# Designing a minibinder against a Sneathia colicin D immunity domain protein

A tryptophan, close to a pair of tyrosines, marked one end of the binding site on the target, a colicin D immunity protein domain-containing protein from Sneathia. From there the mostly helical surface ran past several acidic side chains to more tyrosines. The binder was a minibinder of 83 residues.

Target sequence, possibly a single domain of the protein: MKFIDYINKIKKHLSNPNKTCDEYFKFYMEIDSNYPSKNLSYDEEYFVDDIREVTEYTEYWNKTKHFKKLDEELKKVLAKYGY

Starting binder sequence: SERERIDLERALWKAQLKREVLSEFIPSIPGQLKELRERAAQGTAPDPAAEAAEYAALVRDEPQHKVELREAIARIEELKGKL

This is the structural model for those sequences.
Amino acid sequence: MKFIDYINKIKKHLSNPNKTCDEYFKFYMEIDSNYPSKNLSYDEEYFVDDIREVTEYTEYWNKTKHFKKLDEELKKVLAKYGY
Amino acid sequence: SERERIDLERALWKAQLKREVLSEFIPSIPGQLKELRERAAQGTAPDPAAEAAEYAALVRDEPQHKVELREAIARIEELKGKL
């Protein structure tokens, strides 16, 4: 996956606040397993690592209210790197 | 160095996130176990085999989650001392 496609997928997910639990779960599982890993700048590597830190908690937080908390952490990571 | 400080601050954020997640998750385990038992007794589980596996995993893994929480708390204090 290219870095820009990763960011756009995350932003598309965050732009829709009305998702079912299954839709949330599918997104978090996909992003946790499918991330850019080649030809990244140092800042891009940090960003991907920070996103993956958030997505790995899906195993603990797998209800709709918990996914909304994870969404807030994703927003913080995006803001930290200026995306 | 600035890179070392950035790495320490990122490690601190990761430890703080883990503490936050586990501090909510661990106290929720008794309630989750109770709900799983009630659905099993009532025959209302949507997927009884999956729910039995979930119950077993919660029981099996709870002691390790408690260890990980204590380690995250200790890691936070260690990192604060380096910053």

All structures and binding outcomes here were computed from models of the interface, and none was measured. The binder met the target mainly through its first helix, with a small contribution from the second. Each mutant carried one replacement in the binder and was compared with the parent, the best design up to that point.

## 1. E24D

Binder E24, in the first helix, formed a salt bridge with target K69. Shortening it to aspartate left predicted binding about the same, and the starting design remained the parent.

D24 kept the salt bridge, lay against target W61 and H66, and hydrogen-bonded to target T64 and H66. Binder L17 also reached target E53, and binder F25 reached target K63. These additional contacts brought no clear advantage.

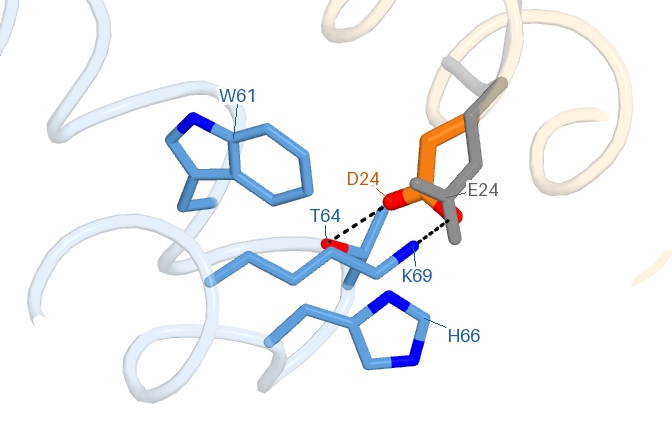
E24D beside target W61, T64, H66 and K69, with the old side chain in gray, the new one in orange and target residues in blue. In every panel, a dashed line is a polar contact in that particular model; a bond that most other predictions lack is treated as absent in the text.

## 2. Q32L

Q32, farther along the binder's first helix, had no consistent contact with the target. Its replacement by leucine was disfavored by the calculation and was dropped.

L32 only grazed target K63. Binder H65 lost its contact with target Y60, while binder L17, E24 and F25 gained contacts with target E53, W61 and T64, respectively. These mixed changes offered no clear explanation.

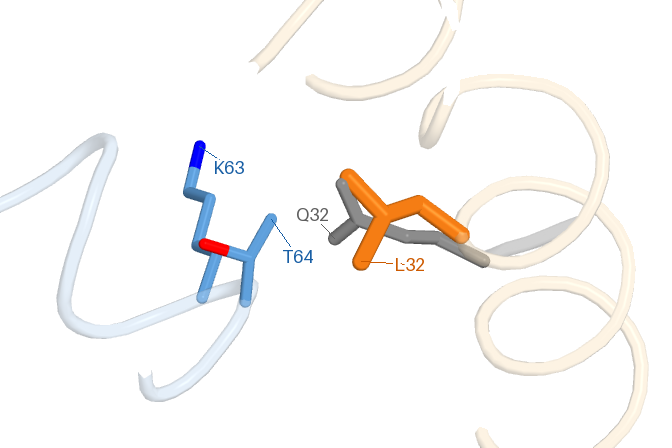
Q32L shown with target K63 and T64.

## 3. R10Y

Binder R10, in the first helix, rested on target Y46 and formed salt bridges with target D49 and D50. With tyrosine in its place, the design was predicted to bind much more weakly and was discarded.

The mutant could not be placed on the target with confidence, so its contacts were unknown. A neutral, rigid ring presumably could not stand in for a flexible positive side chain beside the aspartates.

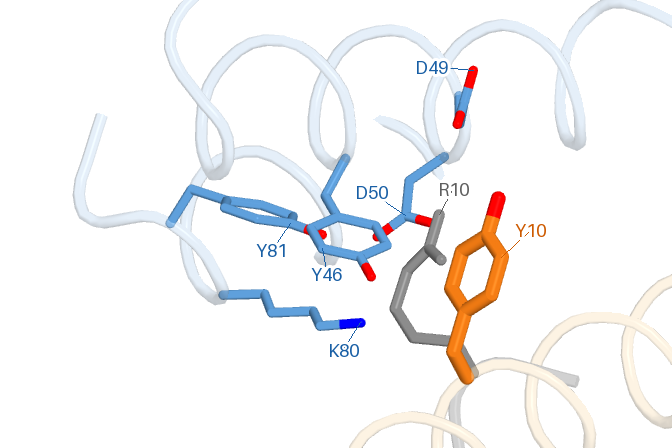
R10Y shown with target Y46, D49, D50, K80 and Y81.

## 4. E20R

Binder E20, in the first helix, sat close to target E73, another negative charge. The replacement reversed the binder's charge at this spot. The modelled interface improved, and the mutant became the parent.

R20 formed a salt bridge with target E73, so the likely reason was that repulsion had become attraction. Binder L17, E24 and F25 also settled against target E53, K69 and K63, respectively.

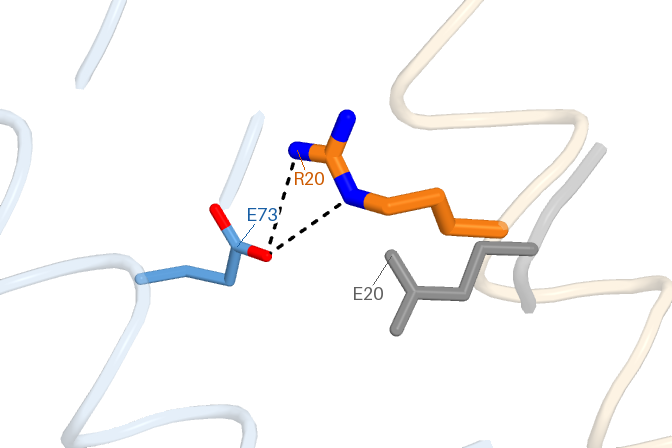
E20R shown with target E73.

## 5. W13M

The ring of binder W13, in the first helix, covered target D50, E53, V54 and V77. Exchanging it for methionine had a strongly negative predicted effect, so the parent was kept.

Of those partners, M13 touched only D50, and binder R20 now lay near the like charge of target K76. Methionine is hydrophobic too, but its narrow chain probably could not cover the valines as the broad indole had.

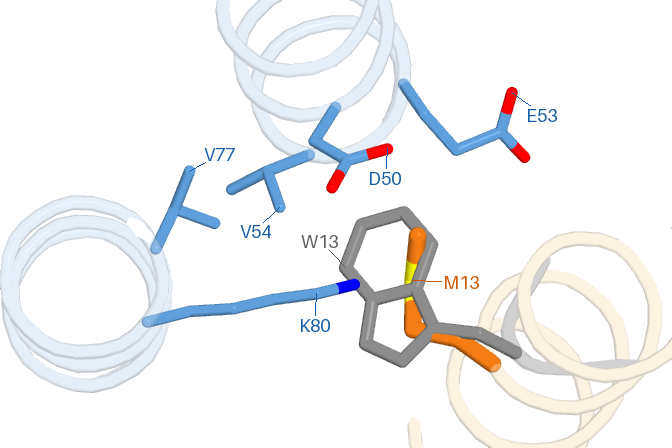
W13M shown with target D50, E53, V54, V77 and K80.

## 6. Q32L

In the parent carrying E20R, binder Q32 lay against target K63. The mutant with leucine here was predicted to bind more tightly and became the parent, now E20R+Q32L.

L32 only brushed target K63 and T64. Binder E24 lost a hydrogen bond to target H66, and binder R20 came near target K76, so the contacts did not account for the gain. The same replacement had been disfavored in mutant 2, which suggested that its effect depended on the rest of the design.

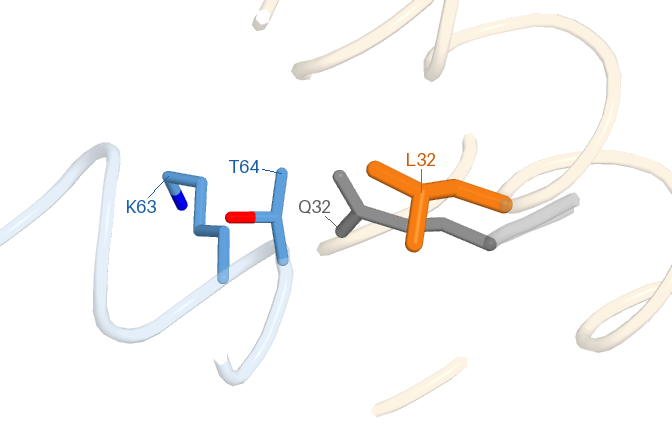
Q32L, made in the E20R parent, shown with target K63 and T64.

## 7. E68F

Binder E68, in the second helix, made only glancing contact with target Y60. When it became phenylalanine, the modelled interface deteriorated, and the replacement was not retained.

F68 reached target Y60 no better than the glutamate had. Binder H65 gained a hydrogen bond to that tyrosine, and binder E24 touched target W61, neither of which explained the decline. Possibly a hydrophobic ring was a poor fit for so peripheral a position.

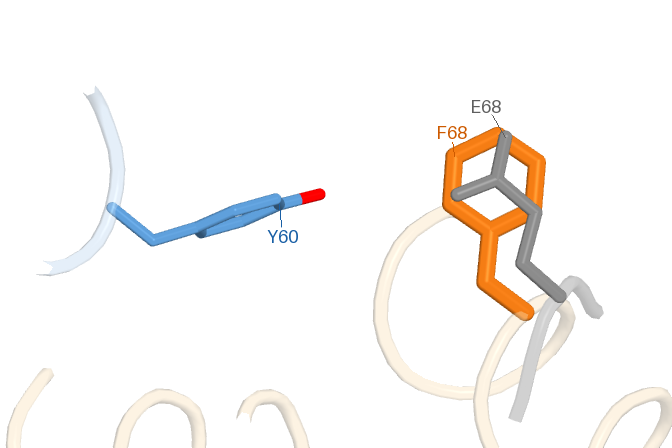
E68F shown with target Y60.

## 8. L17R

Binder L17, midway along the first helix, was nestled among target E53, V54, Y57 and E73. Arginine at this position was strongly disfavored by the calculation, and the parent stayed as it was.

R17 formed salt bridges with both target glutamates and still touched V54 and Y57. However, binder W13 lost target E53 and V77 and met target K80 instead. The longer, charged side chain seemed to have disturbed the neighboring tryptophan, at a cost the salt bridges did not repay.

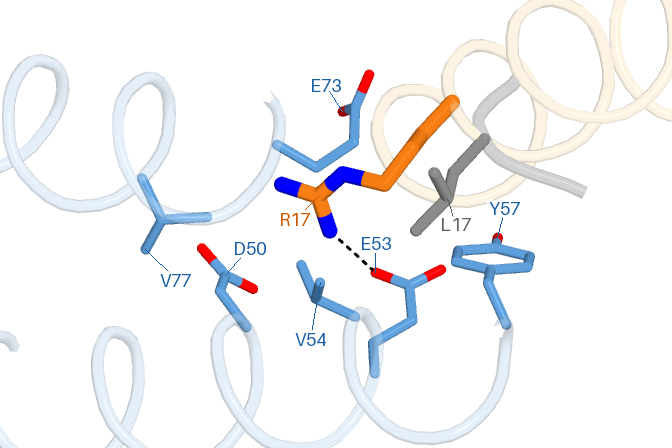
L17R shown with target D50, E53, V54, Y57, E73 and V77.

## 9. R10K

In this parent, binder R10 lay on target Y46, paired with D49 and D50, hydrogen-bonded to Y81 and sat near the like charge of K80. Lysine preserved its positive charge. Predicted binding was far weaker, and arginine stayed.

K10 retained the contact with target Y46 and the salt bridges, but not the hydrogen bond to Y81. Binder K14 also lost its salt bridge with target D49. Charge alone was apparently insufficient, perhaps because arginine's flat guanidinium group can donate hydrogen bonds to more widely spread partners.

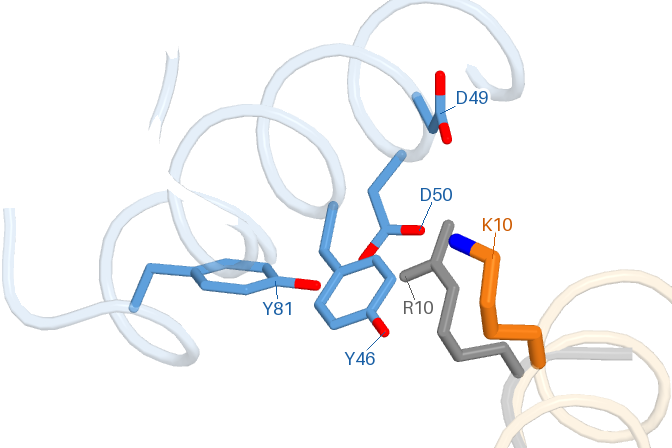
R10K shown with target Y46, D49, D50 and Y81.

## 10. R10T

Threonine, small and neutral, replaced the same binder arginine, which had engaged target Y46, D49, D50 and Y81. The modelled interface deteriorated sharply, and the mutant was set aside.

T10 barely reached target D50 and K80. It probably lacked both the length and the charge to hold the acidic patch.

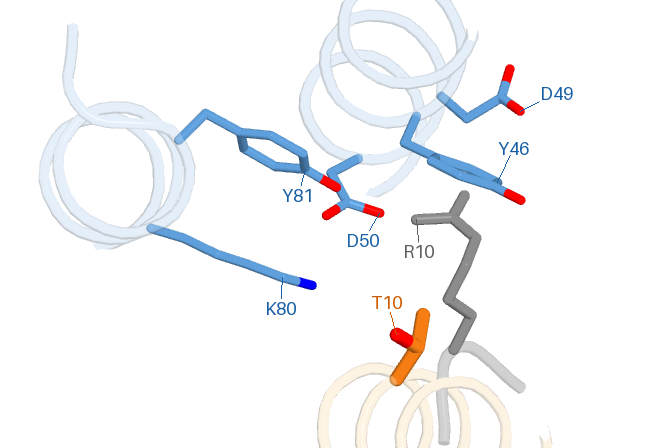
R10T shown with target Y46, D49, D50, K80 and Y81.

## 11. V21A

Binder V21, in the first helix, fitted against the aromatic cluster of target Y57, Y60 and W61. Trimmed to alanine, it gave a design predicted to bind much more weakly, which was not carried forward.

A21 still touched target Y57 and W61 but no longer Y60. Binder E68 gained a hydrogen bond to that tyrosine, and binder R10 was no longer close to target K80. Neither seemed to compensate for the lost hydrophobic bulk between the rings.

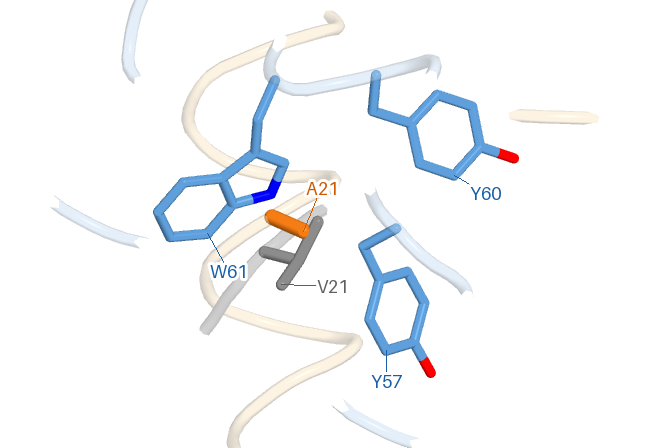
V21A shown with target Y57, Y60 and W61.

## 12. V21E

The same binder valine, in contact with target Y57, Y60 and W61, was changed to glutamate. The predicted effect was strongly negative, leaving the parent unchanged.

E21 lay against the tyrosines but lost target W61. Placing a carboxylate among aromatic rings without a positive partner was probably costly. Together with the alanine result, this suggested a need for a nonpolar side chain large enough to reach the whole cluster.

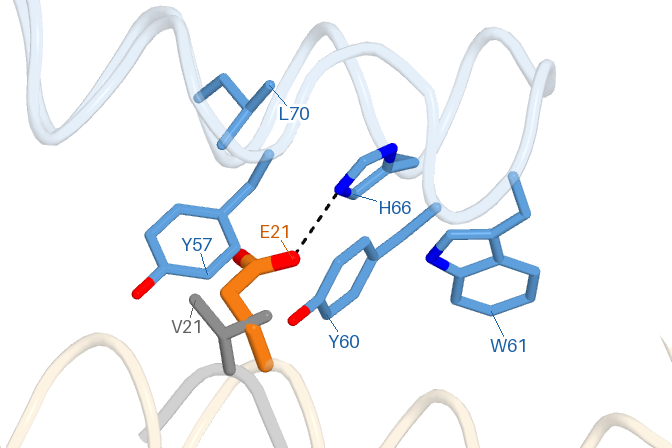
V21E shown with target Y57, Y60, W61, H66 and L70.

## 13. F25P

Binder F25, in the first helix, spread across target Y60, K63 and T64. The calculation heavily disfavored proline here, and phenylalanine was retained.

P25 merely skimmed target H66. The contacts in this region rearranged, with binder P27 meeting target T64 and binder L32 and E35 meeting target K65. Proline removed the aromatic surface and, lacking a backbone amide hydrogen, may also have distorted the helix. The two effects could not be separated.

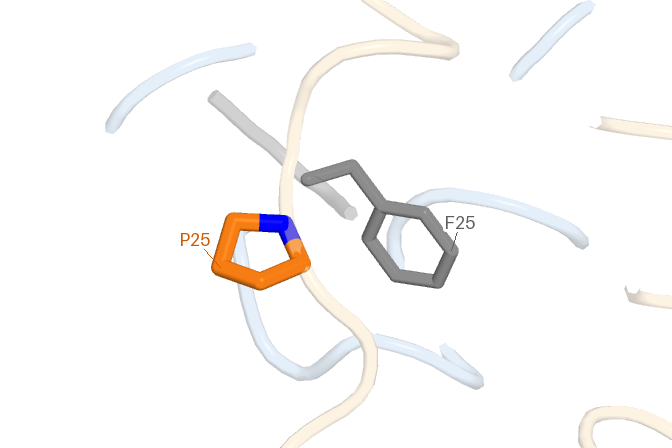
F25P, with the old binder laid onto the new pose and no target residue close enough to be drawn.

## 14. R20Q

Binder R20 formed a salt bridge with target E73 while lying near target K76. With neutral glutamine instead, the mutant was predicted to bind far more weakly and was dropped.

Q20 made only faint contact with target W61, K69 and E73. Elsewhere, binder D7 gained a hydrogen bond to target Y46 and binder E24 touched target W61. The result suggested that arginine's advantage in mutant 4 came from the salt bridge itself, beyond simply removing a repulsion.

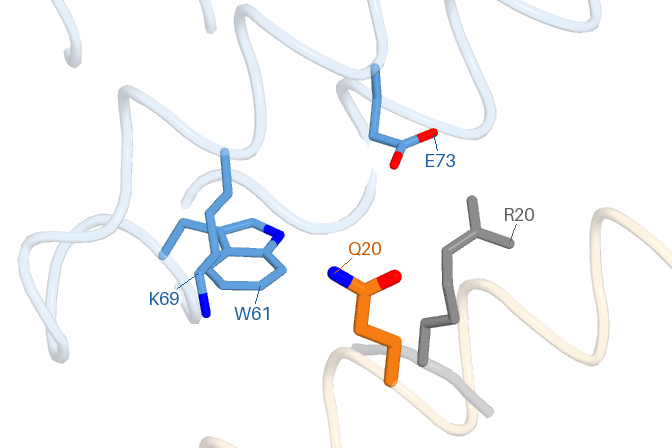
R20Q shown with target W61, K69 and E73.

## 15. R10N

Asparagine took the place of binder R10, the partner of target Y46, D49, D50 and Y81. A large deterioration of the modelled interface followed, and the parent was kept.

N10 hardly touched the target aspartates, and a new salt bridge between binder E54 and target K63 did not offset the loss. An amide can donate hydrogen bonds, but this one was uncharged and probably too short.

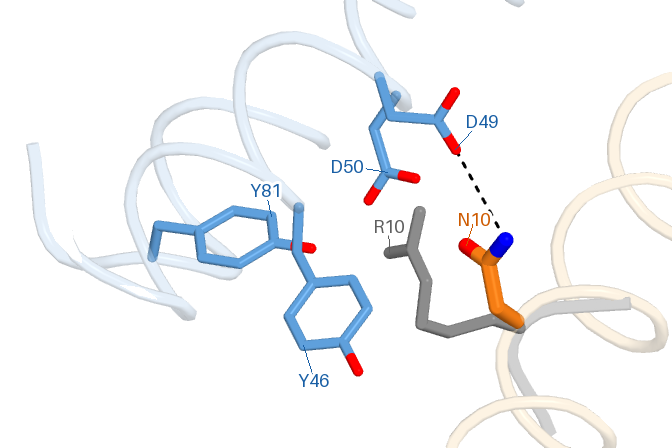
R10N shown with target Y46, D49, D50 and Y81.

## 16. L22V

Binder L22, in the first helix, leaned on target Y60. Shortening it to valine had a large negative effect on predicted binding, so leucine remained.

V22 had no lasting contact with the target. Binder H65 also lost target Y60, although binder L58 now touched it and binder E24 reached target W61. Leucine's extra reach likely mattered for enclosing the tyrosine, and valine's lower helix propensity may have added to the cost.

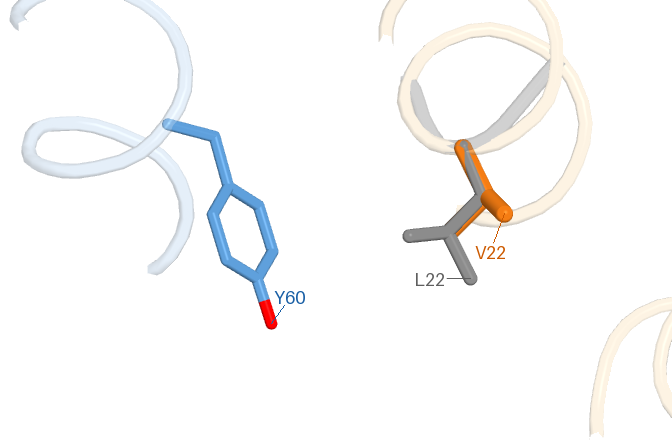
L22V shown with target Y60.

## 17. E24D

In the E20R+Q32L parent, binder E24 still formed its salt bridge with target K69. Aspartate at this position was favored by the calculation, and the mutant became the parent.

D24 kept the salt bridge, fitted against target W61, H66 and K69, and hydrogen-bonded to H66. The shorter side chain may have seated its carboxylate more snugly there. Similar contacts had brought no gain in mutant 1, however, so the benefit appeared to depend on E20R, Q32L or both.

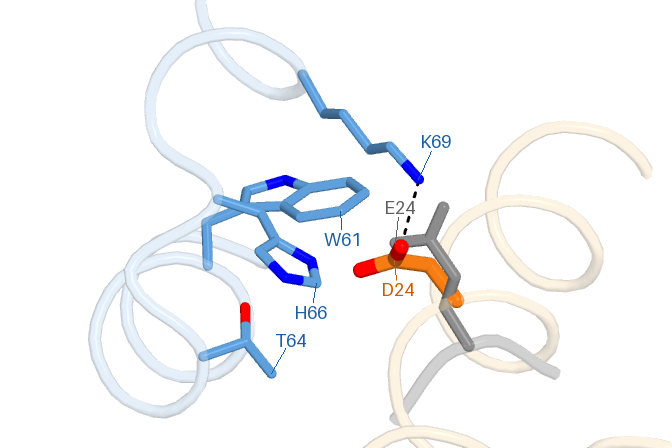
E24D, made in the E20R+Q32L parent, shown with target W61, T64, H66 and K69.

## 18. R10A

Binder R10, still in contact with target Y46, D49, D50 and Y81, was cut back to alanine. This mutant was predicted to bind much more weakly and was discarded.

A10 had no stable contact with the target. Binder K14 lost its salt bridge with target D49, and binder D24 lost target W61. Like the other replacements here, alanine suggested that the site needed arginine's combination of reach, charge and hydrogen bonding.

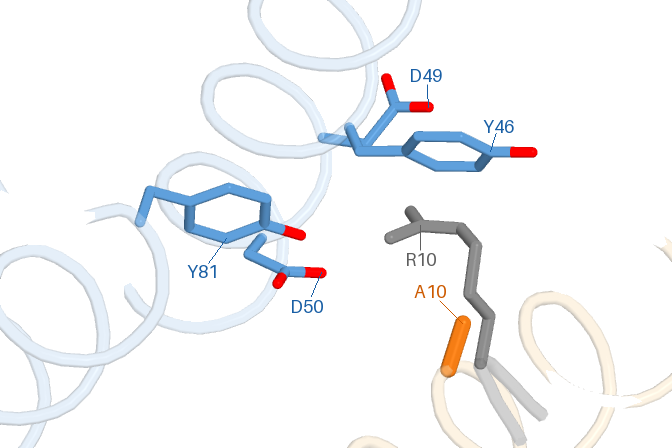
R10A shown with target Y46, D49, D50 and Y81.

## The resulting design

The best design was mutant 17, E20R+E24D+Q32L. It was predicted to bind much more tightly than the starting design, and its interface was modelled with confidence.

Final binder sequence: SERERIDLERALWKAQLKRRVLSDFIPSIPGLLKELRERAAQGTAPDPAAEAAEYAALVRDEPQHKVELREAIARIEELKGKL

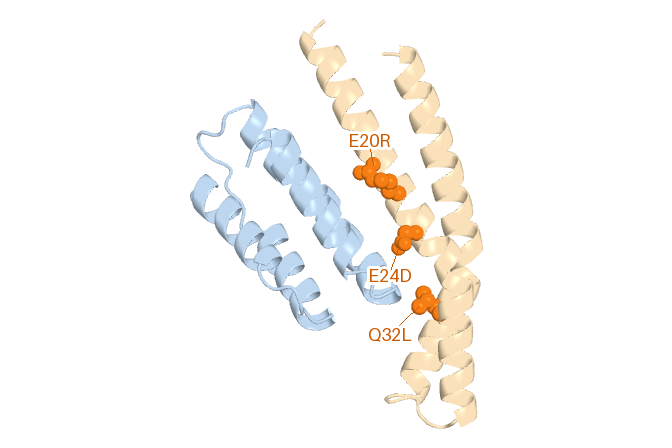
The whole final complex, with the target in pale blue, the binder in pale orange and the side chains that differ from the start as orange spheres.

## What the predictions favored

The predictions favored a binder helix with a hydrophobic middle flanked by matched charges. At one end, binder R10 joined target D49 and D50 to Y46 and Y81, and every alternative tried, even lysine, was strongly disfavored. Toward the other end, the calculation preferred arginine at binder position 20, opposite target E73, and an acid at position 24, opposite target K69 and H66.

Between and beside these charges, the preference was for well-fitted nonpolar side chains: binder W13 over target V54 and V77, L17 against V54 and Y57, V21 among Y57, Y60 and W61, and L22 and F25 on Y60. Aspartate at binder position 24 and leucine at 32 were favored only after other replacements, so they would need checking in any new design.

The predictions argued against shrinking the hydrophobic side chains, putting charge at binder position 17 or 21 even when new salt bridges formed, placing proline at 25, and adding phenylalanine at the peripheral position 68.